The target is a histidine triad nucleotide-binding protein from a Chloroflexota bacterium.

Target sequence: MFSYDEENIFAKIINGEIPADTVYEDDDFICFRDIAPQAPVHLLIIPKHHKVPSIAAIEKDDAQWIGQMMVRASAVAKEQGLNETGYRLVFNCGSGGGQTVFHLHLHIIGGEQLSGSMV

Starting nanobody, numbered sequentially along the chain: DVQLVESGGGLVQPGGSLRLSCAASGRTDNIFTTGWFRQAPGKAREFVVAINIFDVTRDAVSLEGRFTISRDNAKNTVYLQINSLRPEDTAVYYCASSLRLSLKGASNEDDYNYWGQGTLVTVSS

Modelled complex:
Amino acid sequence: MFSYDEENIFAKIINGEIPADTVYEDDDFICFRDIAPQAPVHLLIIPKHHKVPSIAAIEKDDAQWIGQMMVRASAVAKEQGLNETGYRLVFNCGSGGGQTVFHLHLHIIGGEQLSGSMV
Amino acid sequence: DVQLVESGGGLVQPGGSLRLSCAASGRTDNIFTTGWFRQAPGKAREFVVAINIFDVTRDAVSLEGRFTISRDNAKNTVYLQINSLRPEDTAVYYCASSLRLSLKGASNEDDYNYWGQGTLVTVSS
Repeated sequence: MFSYDEENIFAKIINGEIPADTVYEDDDFICFRDIAPQAPVHLLIIPKHHKVPSIAAIEKDDAQWIGQMMVRASAVAKEQGLNETGYRLVFNCGSGGGQTVFHLHLHIIGGEQLSGSMV
Repeated sequence: DVQLVESGGGLVQPGGSLRLSCAASGRTDNIFTTGWFRQAPGKAREFVVAINIFDVTRDAVSLEGRFTISRDNAKNTVYLQINSLRPEDTAVYYCASSLRLSLKGASNEDDYNYWGQGTLVTVSS
């Protein structure tokens, strides 16, 4: 049961209240560098118009824009050169999954050889 | 390497319409954005419109929406539909392609990596 906090830091980035190192933005999505990167390339892509707190909260009507988010993530990864060595796309869900900001966000992690272990 | 070939230019009457094509060949898998520019005789080349692989577009405000860009991914071709043609639209039209997804720099010629040879559009008075 995740509720959406209107004052979360990603909402503030969308509204322009907090700066971000943006690598791609259109009317529907923004992609920016994680402030505490776990790899040479660590990006976050978030929806601008959907107040969804976590992947656990998506519903049938979200399928189309979620698909569009995956297409953006794939293209941004390619633009960043990540197809050369590979990358991971990660959703964290809840505190046990390491989620600390409850605005749906997809991690794009790569730019080096990643461990074969998931955790 | 990428090669761009424009086609569809010609002589048209004022008020008419024309569709230009930009066919891309070679290593096109990293091309994320295609733009159209034009250069009238004696003038600097100017931005017309651009489209990225998500069909997000950006046009020059001064052109009043008379220029519509579209893509046919299966043919590696980008089109420019020009409507309500005016004598001031007479120019060589160039397509250009970019390795960048973002359209924020789409009006800047320096953001484009490959350029076509141009196709002449003449609007008779």

All structures and effects on binding here are a model's educated guesses, and none has been measured.

Round 1 makes three mutations in the nanobody: D29E, N30K and L99K. In CDR1, D29 has a backbone hydrogen bond to the target's K78, which N30 only grazes, while L99 in CDR3 brushes the target's E79. Relative to the starting design, the trio is predicted to disfavor complex formation. E29 keeps the hydrogen bond, K30 gains a salt bridge to the target's E84, and K99 stays marginal, so the contacts don't explain the loss.

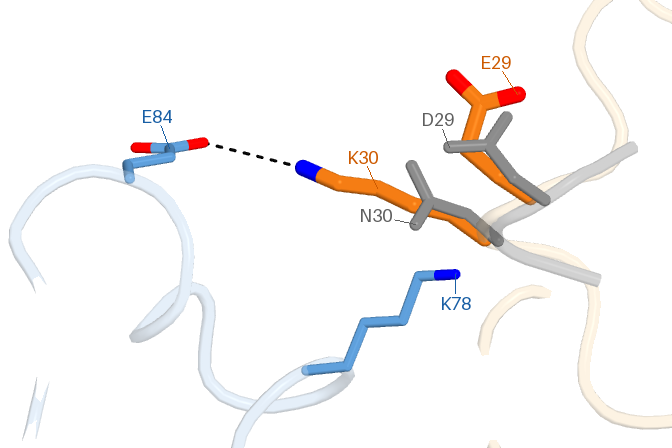
D29E and N30K near the target's K78 and E84, with old side chains in gray, new ones in orange and target residues in blue. In every panel, a dashed line is a polar contact in that particular model; some don't hold up in repeat predictions, and the text doesn't count them.

Round 2 tries F32D, I53T and S102Y, one in each CDR. F32 packs against the target's K78 and E79, while I53 and S102 lightly touch its A75 and Y24, respectively. Together they impair predicted binding. Y102 spreads across target residues T22 to E25, but D32 only skims K78 and T53 has no lasting contact. The new aromatic packing apparently can't offset the set's costs.

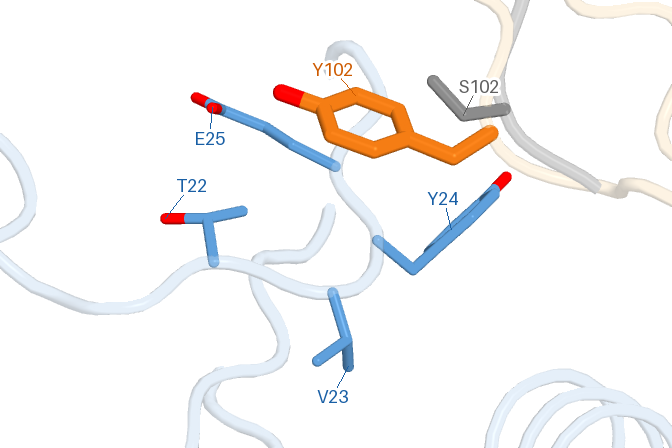
S102Y beside the target's T22, V23, Y24 and E25.

Round 3 combines N30G, F54W and L101I. N30 is peripheral, but F54 in CDR2 rests on the target's Y24, V71, R72 and A75. L101 in CDR3 lies against its Y24, A75, V76 and E79, with a backbone hydrogen bond to E79. In the model, this variant performs far worse than the working design, and no reliable pose emerges. A larger ring or a differently branched side chain may not fit this patch, though the glycine could also contribute.

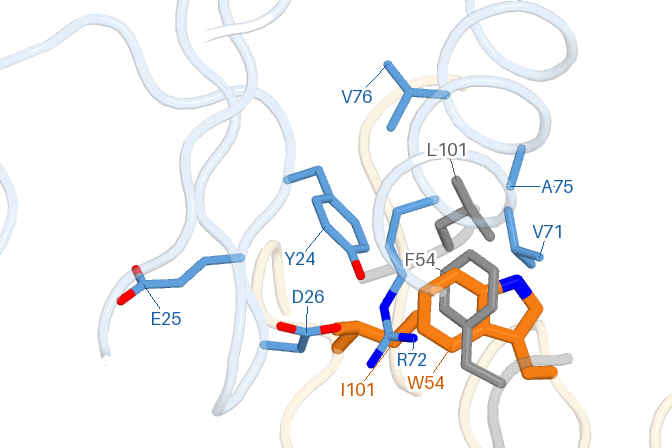
F54W and L101I among target residues including Y24, V71, R72, A75 and V76.

Round 4 tests F32P alone, replacing the ring that leans on the target's K78 and E79. The mutation is predicted to strongly disfavor the complex, and the nanobody can't be placed with confidence. Proline restricts the backbone and lacks an amide hydrogen, so it may distort CDR1.

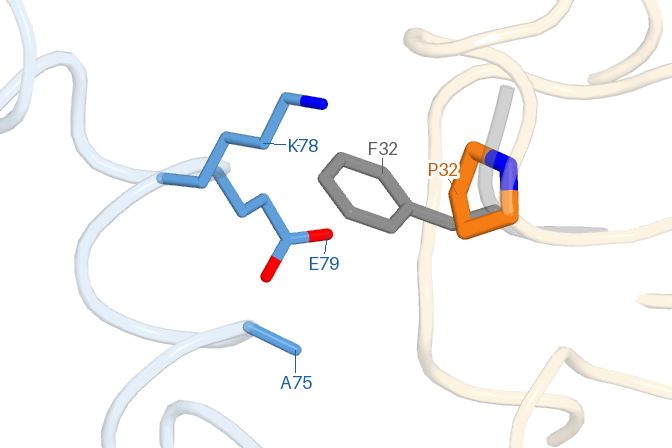
F32P next to the target's A75, K78 and E79.

Round 5 makes D29T, at the residue whose backbone bonds to the target's K78. Predicted binding hardly moves. T29 keeps that bond, which makes sense for a main-chain contact and suggests the negative charge is dispensable. The working design keeps D29.

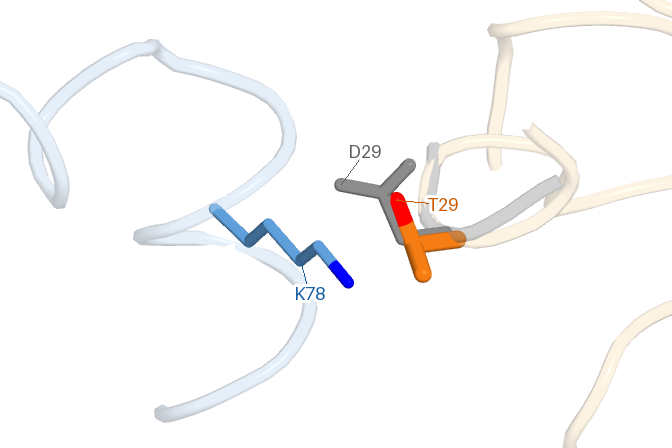
D29T beside the target's K78.

Round 6 pairs N30R with F32S. N30 grazes the target's K78, and F32 covers K78 and E79. The variant's computed performance falls below the working design's. Neither new residue holds a steady contact. The cost could come from placing arginine near a lysine, or from losing the ring with nothing to compensate.

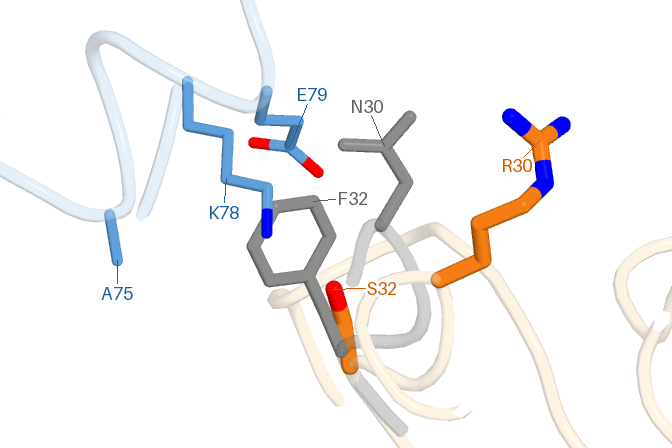
F32S and N30R near the target's A75, K78 and E79.

Round 7 brings D29H and F32V, altering both the residue that bonds to the target's K78 and the ring that packs on it. The pair is expected to strongly disfavor complex formation, with no dependable pose. Valine branches close to the backbone and might reshape the loop, but its effect can't be separated from the histidine's.

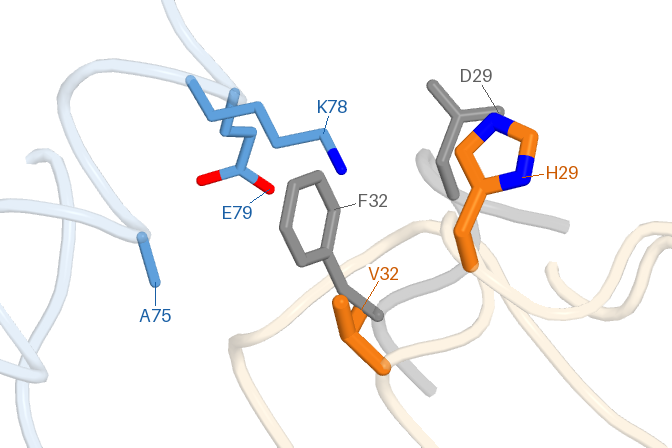
F32V and D29H by the target's A75, K78 and E79.

Round 8 changes CDR3 with S102D, K104R and D111Y. S102 just reaches the target's Y24, and the other two have no steady contact. The set improves predicted binding, and all three mutations enter the working design. D102 packs on Y24 and hydrogen-bonds to the backbone of the target's E25, R104 lies against its T22, and Y111 makes no lasting contact. A short carboxylate is a good acceptor for an exposed backbone amide, so engaging this strand plausibly helps, though no mutation is tested alone.

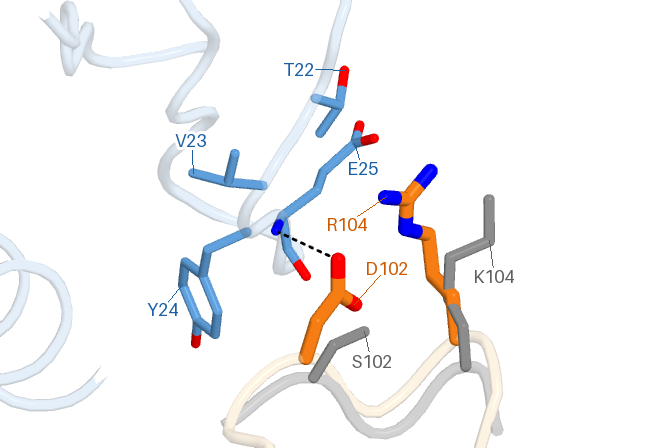
S102D and K104R along the target's T22, V23, Y24 and E25.

Round 9 tries N30Y, L101Y and R104T. N30 brushes the target's K78, L101 sits on Y24, A75 and V76 while bonding to E79, and R104 rests on T22. The variant is modelled as far worse than the working design and has no trustworthy pose. Tyrosine may be too bulky for the leucine's niche, and threonine lacks arginine's reach.

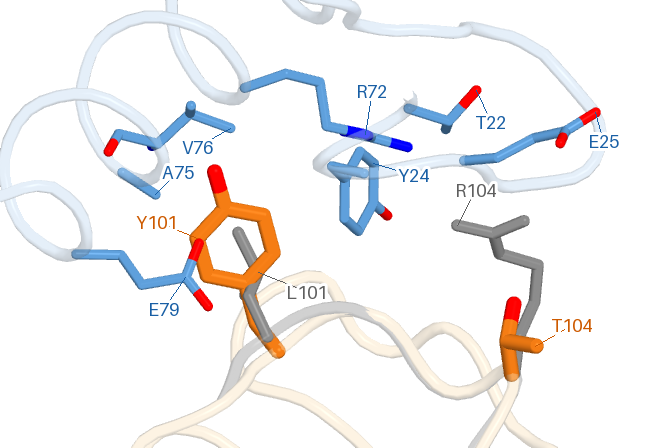
L101Y and R104T laid onto the earlier design's pose, near the target's T22, Y24, A75, V76 and E79.

Round 10 makes F32G and L99V. F32 still packs on the target's K78 and E79, and L99 skims E79. Predicted complex formation is essentially unaffected, and neither mutation is kept. G32 has no steady contact and V99 remains marginal. Since the whole ring can go here, lost packing is unlikely to be the full explanation for the earlier F32 results.

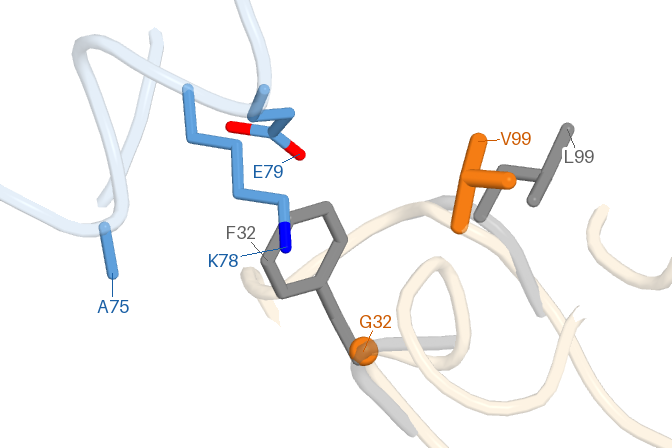
F32G and L99V near the target's A75, K78 and E79.

Round 11 combines L99P with D102S. L99 lightly touches the target's E79, while D102 contacts Y24 and the E25 backbone. The pair badly impairs predicted binding, leaving the pose uncertain. The starting design managed with S102, so reverting it probably isn't the whole story. Proline may bend CDR3 just ahead of L101.

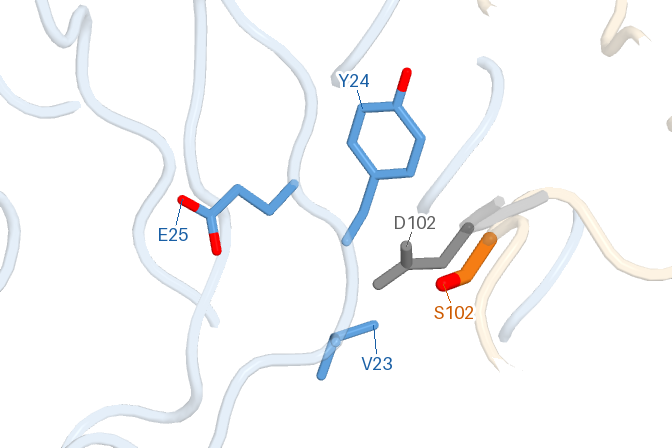
D102S beside the target's V23, Y24 and E25.

Round 12 introduces F32N and T33I in CDR1. F32 lies on the target's K78 and E79, while T33 has no regular contact. In the model, this variant outperforms the working design, and both mutations are carried forward. Neither N32 nor I33 steadily touches the target, so their contacts don't explain the gain. An effect on loop shape is possible.

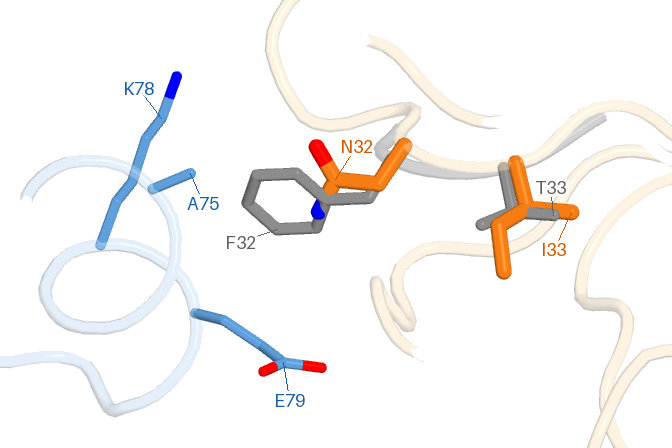
F32N and T33I near the target's A75, K78 and E79.

Round 13 tests N52L and R104H. N52 in CDR2 hydrogen-bonds to the target's Y24, and R104 now packs on T22 and E25, forming a salt bridge with the latter. The pair is predicted to sharply disfavor the complex, and no convincing pose appears. Leucine's side chain can't hydrogen-bond, and histidine is shorter than arginine and mostly neutral, so either loss could be responsible.

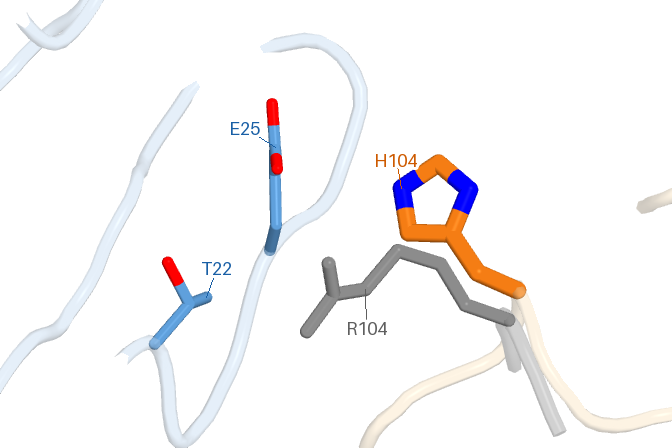
R104H next to the target's T22 and E25.

Round 14 makes N30R, R100K and L101N. N30 grazes the target's K78, R100 in CDR3 has a salt bridge to E79, and L101 covers Y24, A75 and V76 and bonds to E79. Predicted binding drops steeply, and the model can't settle on a pose. Lysine keeps the charge, but asparagine puts a polar group on a largely hydrophobic patch. That makes L101N a reasonable suspect, though N30R also featured in round 6's decline.

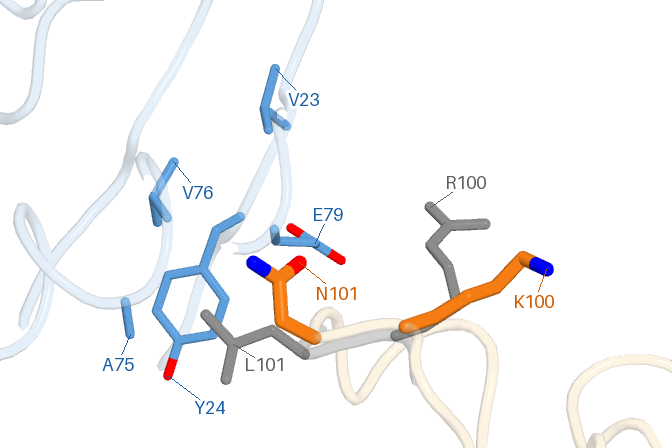
L101N and R100K laid onto the earlier design's pose, near the target's Y24, A75, V76 and E79.

Round 15 makes V56I in CDR2, where the valine packs against the target's D26. The variant is computed to perform better than the working design, and the mutation is kept. I56 touches the same residue, so its extra carbon probably fills the space a little more snugly.

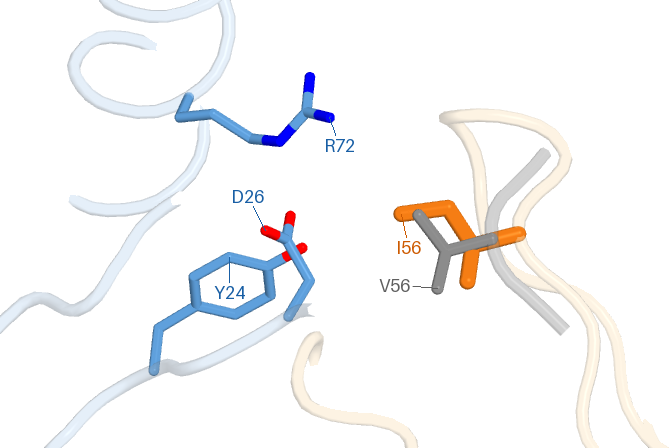
V56I near the target's Y24, D26 and R72.

The best design carries F32N, T33I, V56I, S102D, K104R and D111Y. It is predicted to bind far better than the starting nanobody, with a confidently modelled interface.

Final sequence: DVQLVESGGGLVQPGGSLRLSCAASGRTDNINITGWFRQAPGKAREFVVAINIFDITRDAVSLEGRFTISRDNAKNTVYLQINSLRPEDTAVYYCASSLRLDLRGASNEDYYNYWGQGTLVTVSS

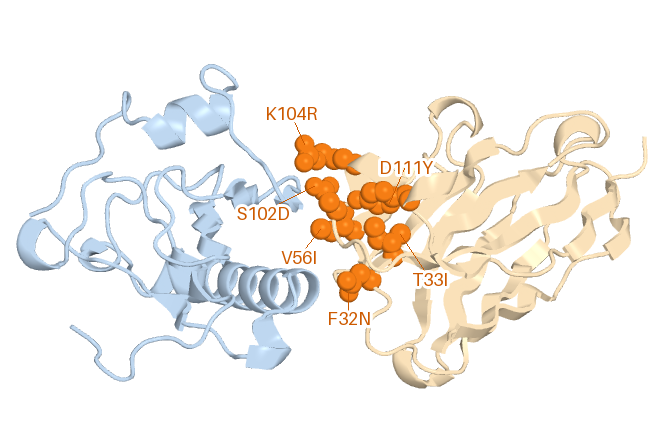
The final complex, with the target in pale blue, the nanobody in pale orange and side chains that differ from the start as orange spheres.

The predictions favor a hydrophobic center, with the nanobody's F54 and L101 covering the patch formed by the target's Y24 and its helix from V71 to V76. Around it, they favor arginines at binder positions 100 and 104 to pair with the target's E79 and E25, aspartate at 102 for the E25 backbone, and isoleucine at 56 against D26. The backbones of binder residues 29 and 101 add hydrogen bonds to the target's K78 and E79. Position 32 needs no aromatic ring, and does best as asparagine alongside I33.

The predictions discourage proline at binder position 32 and probably at 99. They also argue against replacing F54, L101, N52 or R104, although those replacements were only tried alongside other mutations. An extra salt bridge or broader packing is no guarantee of better predicted binding.